# Designing a nanobody against ArsD

The target is the arsenical resistance operon transcriptional repressor ArsD from Spirochaetota.

Target sequence: MSEKTPIEVYGHADELVCAGCEGHGCGDCAPGEKAPVGMLVEQFRQLLEKSELAGSYAVEFFESTPENLARNPDVERLLSMAKLEPVICFDRKIAYMGGFSPSGLLDELRKKTRG

Starting nanobody, numbered sequentially along its chain: DVQLVESGGGLVQPGGSLRLSCAASGFTFSPDLMGWFRQAPGKEREFIGAILIESGVTFYAVSEKGRFTISRDNSKNTLYLQMNSLRPEDTAVYYCAALRRDPETGQMEDYWGQGTLVTVSS

Every structure and binding outcome here is predicted from modelled complexes rather than measured.

## CDR2 and its neighbours on the target

Problem: If the binder changes T to K at position 58, does it lose grip on the target?

Solution: Yes, its predicted grip loosens, so the starting design remains the incumbent, the best so far. Binder T58 only grazes target H24, and the variant has no reliable modelled placement, so the contacts do not explain the loss.

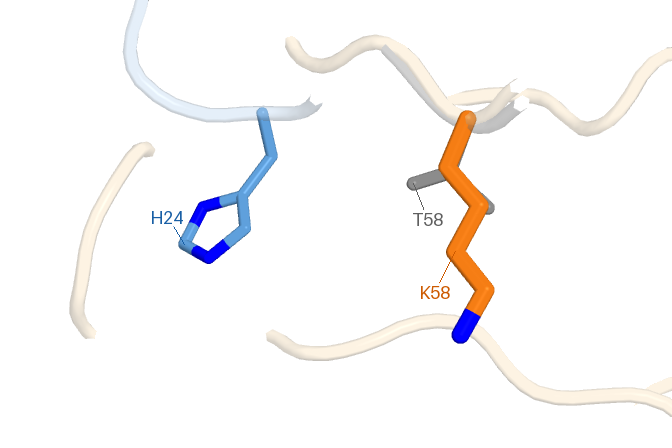
T to K at position 58 near target H24, with the old side chain gray, the new one orange and target residues blue. These views use one predicted model apiece and draw its polar contacts as dashes; some don't hold up in repeat predictions, and the text doesn't count them.

Problem: Does changing L to G at position 52 hurt the binder's grip?

Solution: Yes, predicted binding weakens, and the change is dropped. Binder L52 rests against A95 on a target strand. Glycine has no side chain, so it probably leaves that small hydrophobic surface uncovered.

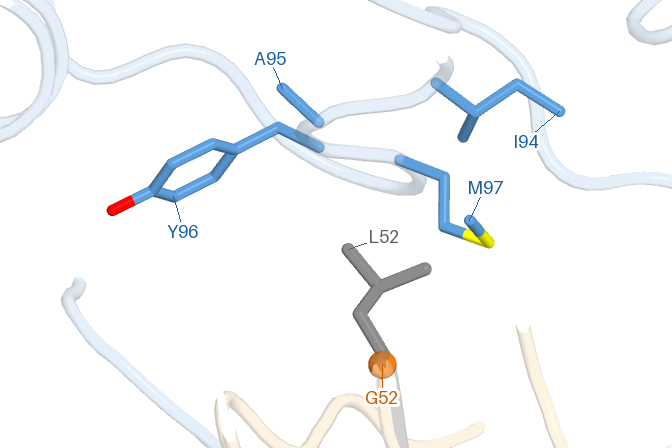
L to G at position 52, beside target I94, A95, Y96 and M97.

## CDR3 and the helix around target D74

Problem: How does binding shift with M to G at position 108?

Solution: It likely weakens, and the incumbent stays. Binder M108 lies against target D74. Glycine gives up that side-chain contact and may also make CDR3 more flexible.

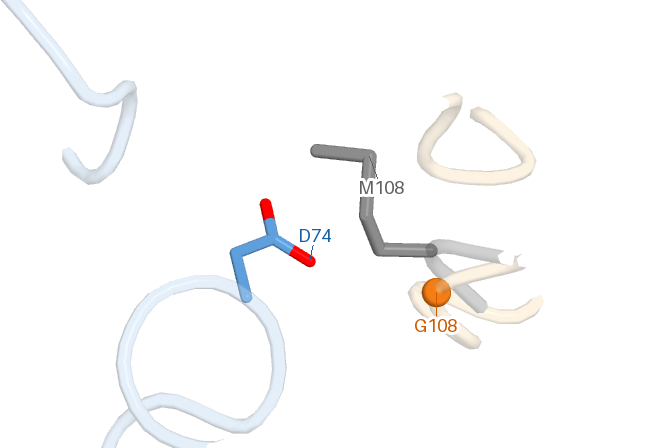
M to G at position 108, beside target D74.

Problem: If the binder changes M to L at position 108, does it lose grip?

Solution: No, its predicted grip tightens, and this variant becomes the incumbent. Binder L108 keeps the contact with target D74 and adds a hydrogen bond from its backbone to target R77. Leucine is less flexible than methionine, which may help seat the loop against the helix.

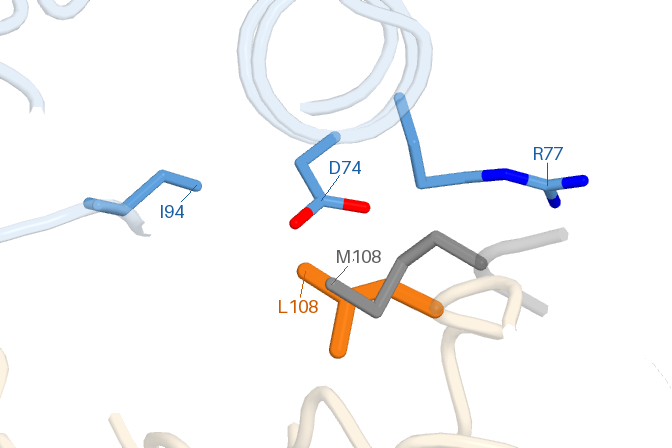
M to L at position 108, with target D74, R77 and I94.

Problem: Does combining V to Y at position 57, T to V at position 58 and L to W at position 108 hurt binding?

Solution: Yes, predicted binding weakens greatly, and none is kept. In the incumbent, V57 brushes target E108, T58 has no lasting contact, and L108 engages target D74 and R77. Two bulky rings could crowd the interface, but this round cannot separate the changes.

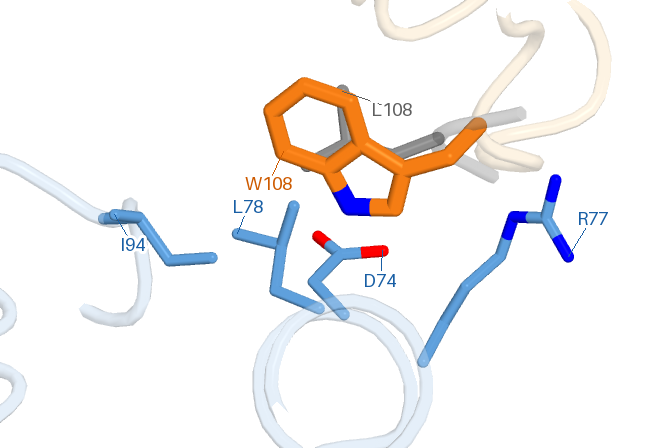
L to W at position 108, with target D74, R77, L78 and I94.

Problem: How does binding respond to L to Y at position 108?

Solution: It probably weakens sharply, so leucine stays. Tyrosine's rigid ring may not fit against target D74 while letting the binder's backbone reach target R77.

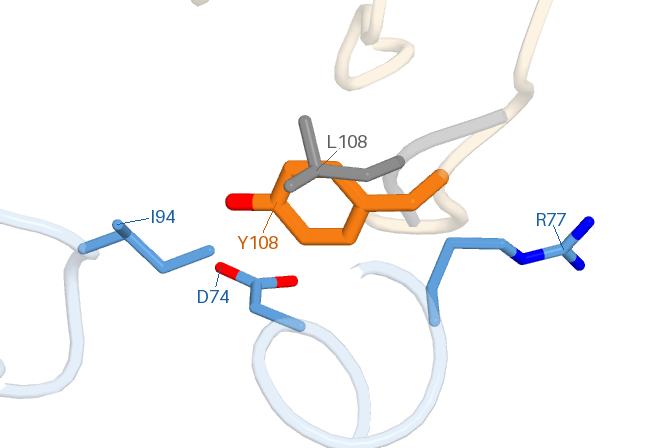
L to Y at position 108, with target D74, R77 and I94.

Problem: With R to G at position 100, does the binder lose its hold?

Solution: Yes, its predicted hold loosens greatly, and the incumbent stands. Binder R100 has no consistent target contact, so the interface offers no direct explanation. It may support the shape of CDR3.

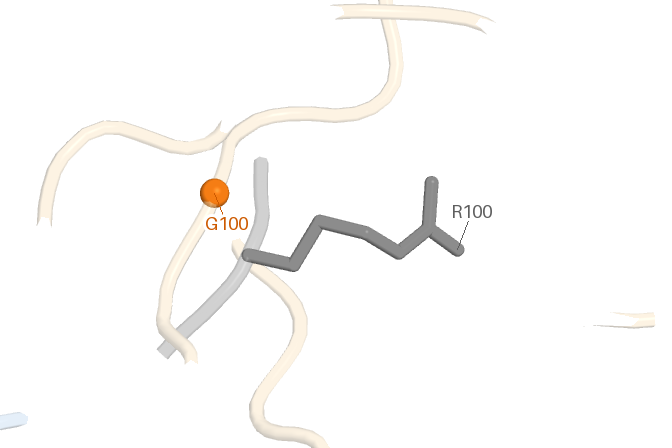
R to G at position 100 of the binder.

## The loops across the target's strands and helices

Problem: Does making F to Y at position 59, L to F at position 99 and L to I at position 108 hurt the grip?

Solution: Yes, predicted binding is far weaker, and all are discarded. Binder F59 lies on target Y96 and M97, binder L99 on target L78 and M81, and binder L108 on target D74. An added hydroxyl, a larger ring or a shifted branch could each disturb this packing.

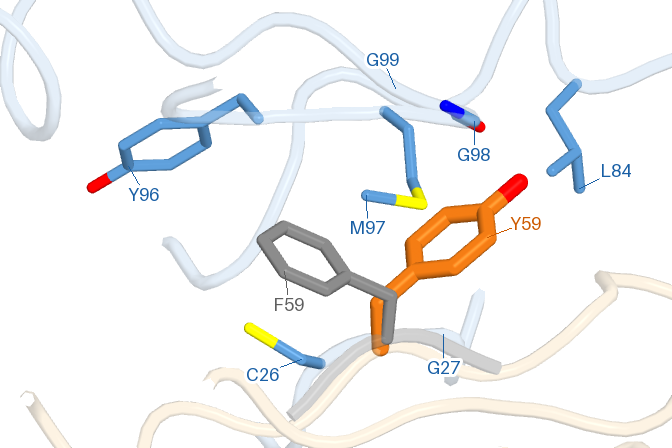
F to Y at position 59, with target residues including L84, Y96 and M97.

Problem: How does binding shift with L to W at position 108 alone?

Solution: It likely weakens greatly, leaving the incumbent in place. Tryptophan is thus damaging even without its earlier companions. As with tyrosine, a large ring seems ill suited to leucine's place beside target D74 and R77.

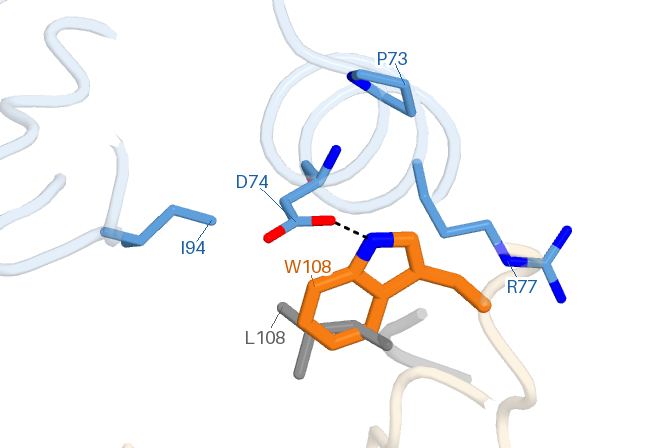
L to W at position 108, with target P73, D74, R77 and I94.

Problem: If the binder takes T to L at position 58, L to E at position 108 and E to D at position 109, does its grip slip?

Solution: Yes, its predicted grip is far looser, and the set is dropped. Binder T58 has no stable contact, and binder E109 only skims target R77. Glutamate at binder position 108 could repel target D74, though its effect is not isolated.

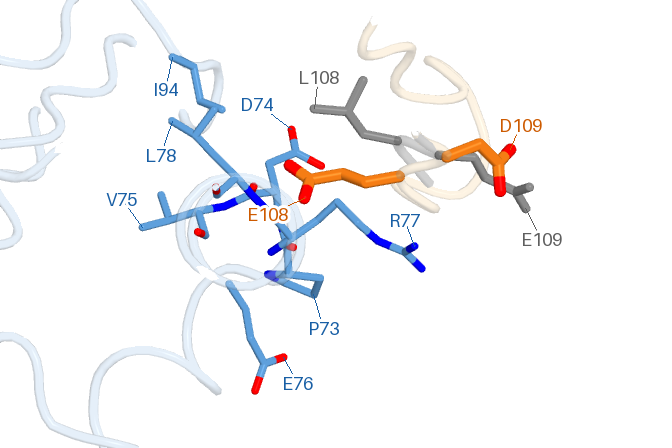
L to E at position 108 and E to D at position 109, near target D74 and R77.

Problem: Does the combination of T to H at position 58, F to D at position 59 and L to G at position 108 hurt binding?

Solution: Yes, predicted binding falls steeply, and the incumbent remains. The binder loses both the ring covering target Y96 and M97 and the side chain meeting target D74, which plausibly undermines both loops at once.

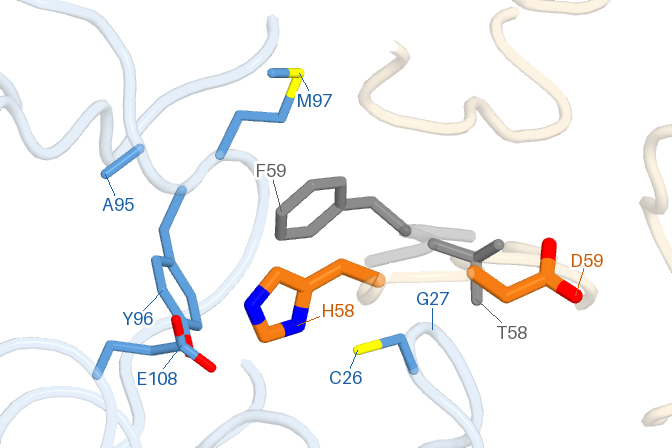
F to D at position 59 and T to H at position 58, near target Y96 and M97.

Problem: How does binding shift with V to N at position 57?

Solution: It probably strengthens, making this variant the incumbent. Where valine only brushes target E108, asparagine donates a hydrogen bond, so a polar amide seems a better partner for that acid. Binder R45 also gains a hydrogen bond to the backbone of target M81.

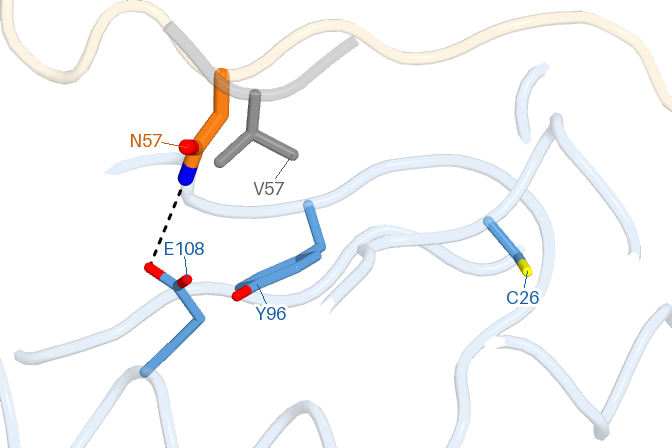
V to N at position 57, with target C26, Y96 and E108.

Problem: With L to V at position 52, N to G at position 57 and L to G at position 99, does the binder lose grip?

Solution: Yes, its predicted grip loosens drastically, and none carries forward. The original side chains meet target A95, E108 and the L78 and M81 pair, respectively. Every replacement is smaller, so lost packing and hydrogen bonding may share the blame.

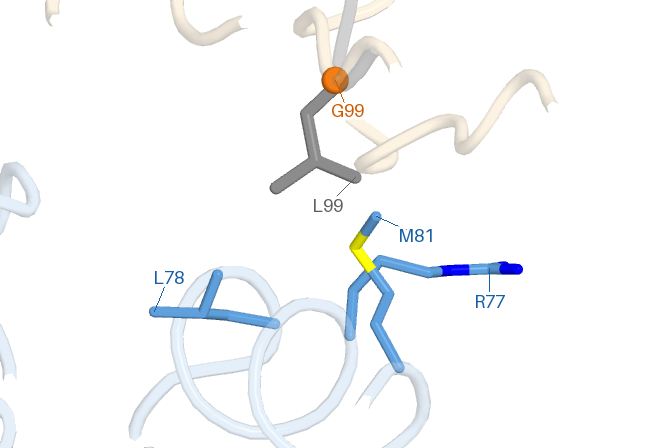
L to G at position 99, with target R77, L78 and M81.

Problem: Does combining L to I at position 33, A to V at position 50 and L to T at position 108 hurt the grip?

Solution: No, predicted binding improves, and all three enter the incumbent. Binder residue 33 moves its contact from target M97 to I94, while binder V50 presses on M97, which alanine hardly reaches. Binder T108 nestles against target P73, D74 and R77, keeps the backbone bond to R77, and hydrogen-bonds to both the side chain and backbone of D74.

A small hydroxyl-bearing residue plausibly suits this polar site, but no single change can take the credit. The gain comes even though binder N57 loses its bond to target E108 and binder D32 now sits near the like-charged target D74.

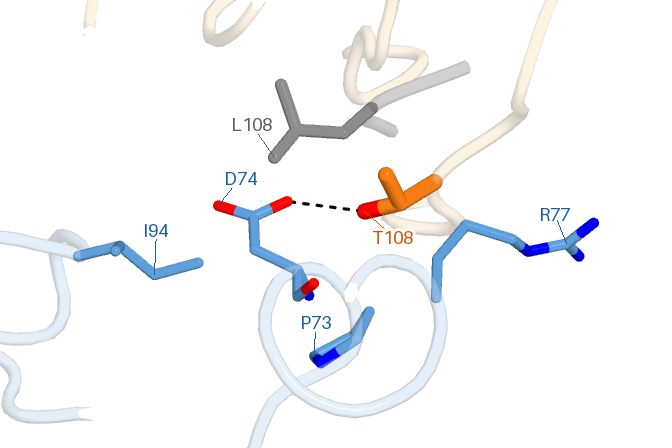
L to T at position 108, with target P73, D74, R77 and I94.

Problem: How does binding respond to F to Y at position 59 alone?

Solution: It likely weakens, so phenylalanine stays. Tyrosine still touches target H24 and M97 but trades Y96 for G23. Binder L52 and R101 gain contacts, while binder F37, V50 and V62 lose theirs with target A82, M97 and G27, respectively. The hydroxyl may nudge the binder into a poorer fit.

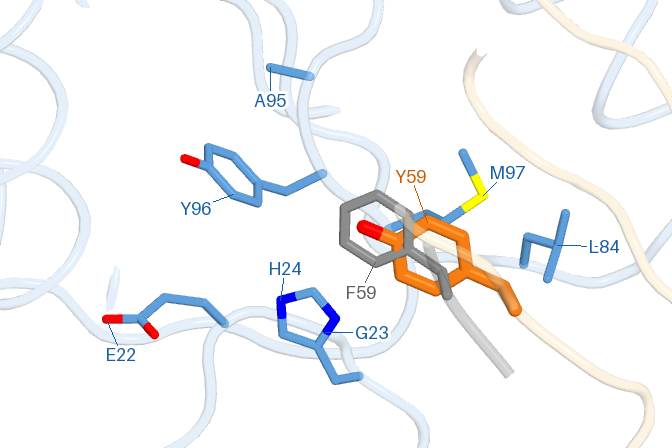
F to Y at position 59, near target G23, H24, Y96 and M97.

## The charged surface at target D74 and K93

Problem: If the binder changes R to Y at position 101, does it lose grip?

Solution: No, its predicted grip stays about the same, and the incumbent is retained. Tyrosine keeps the contact with target P73 but gives up the salt bridge to target D74. Binder D32 gains contact with D74, and binder F37 leaves target A82. The bridge seems dispensable here, or its loss is offset.

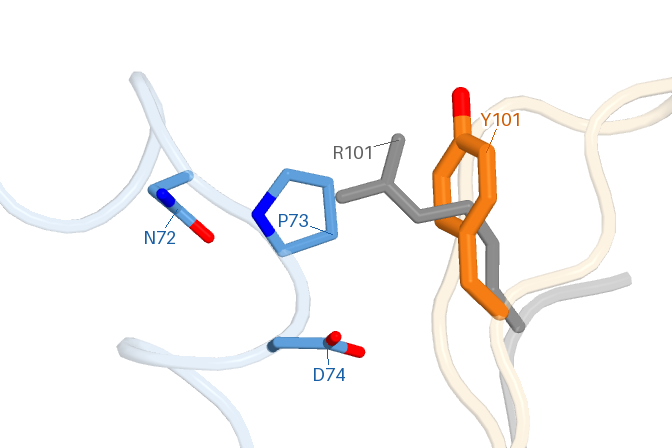
R to Y at position 101, with target N72, P73 and D74.

Problem: Does making L to Y at position 52, E to D at position 54 and G to V at position 106 hurt binding?

Solution: Yes, predicted binding is much weaker, and the set is rejected. Binder L52 covers target I94 and A95, binder E54 forms a salt bridge with target K93, and binder G106 grazes target P73. Added bulk or a shorter acid could each be responsible.

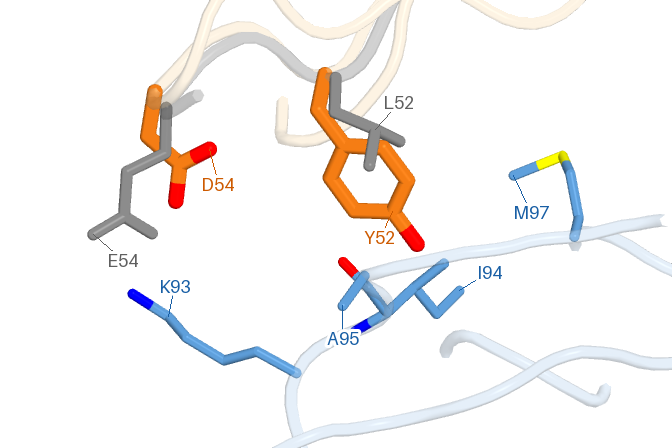
L to Y at position 52 and E to D at position 54, near target K93, I94 and A95.

Problem: How does binding shift with D to R at position 32, F to V at position 59 and T to M at position 108?

Solution: It probably weakens greatly, and the incumbent holds. Replacing binder D32 might ease repulsion from target D74. However, valine removes the ring lying on target H24, Y96 and M97, and methionine lacks threonine's hydroxyl for bonding to D74. Those losses may swamp any benefit.

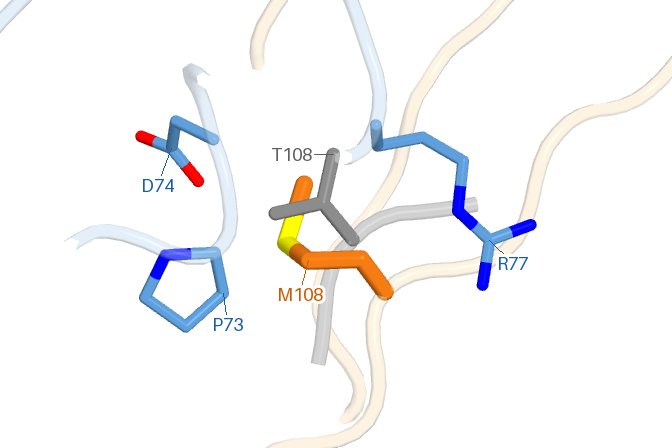
T to M at position 108, with target P73, D74 and R77.

## The whole interface

The best design is predicted to bind far better than the start. It carries L to I at position 33, A to V at position 50, V to N at position 57 and M to T at position 108.

Final sequence: DVQLVESGGGLVQPGGSLRLSCAASGFTFSPDIMGWFRQAPGKEREFIGVILIESGNTFYAVSEKGRFTISRDNSKNTLYLQMNSLRPEDTAVYYCAALRRDPETGQTEDYWGQGTLVTVSS

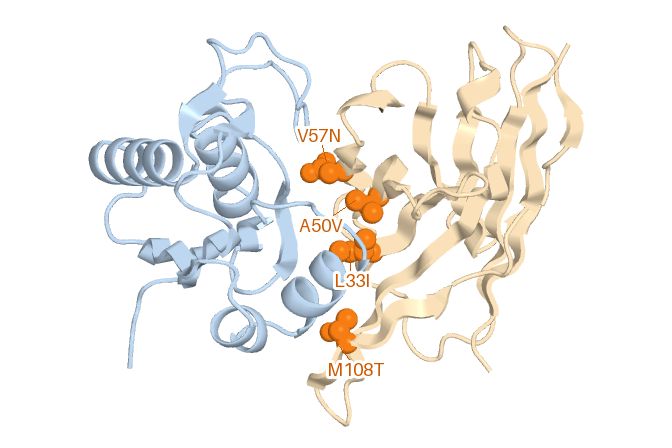
The final complex, with the target pale blue, the binder pale orange and side chains that differ from the start as orange spheres.

Along the target's strand from I94 to M97, the predictions favor branched hydrophobic side chains at binder positions 33, 50 and 52, with phenylalanine at 59. Binder F37, F47, L99 and W112 cover the hydrophobic patch of target L78, M81, A82 and L84. Binder E54 and D110 pair with target K93 and R77, although neither bridge is tested alone.

At binder position 108, the predictions favor a compact side chain that lets the backbone bond to target R77: leucine, or threonine alongside binder I33 and V50. They also prefer asparagine to valine at 57, while 101 accepts arginine or tyrosine. The changes to avoid are large rings at 108, glycine at 52, 100 or 108, lysine at 58 and tyrosine at 59.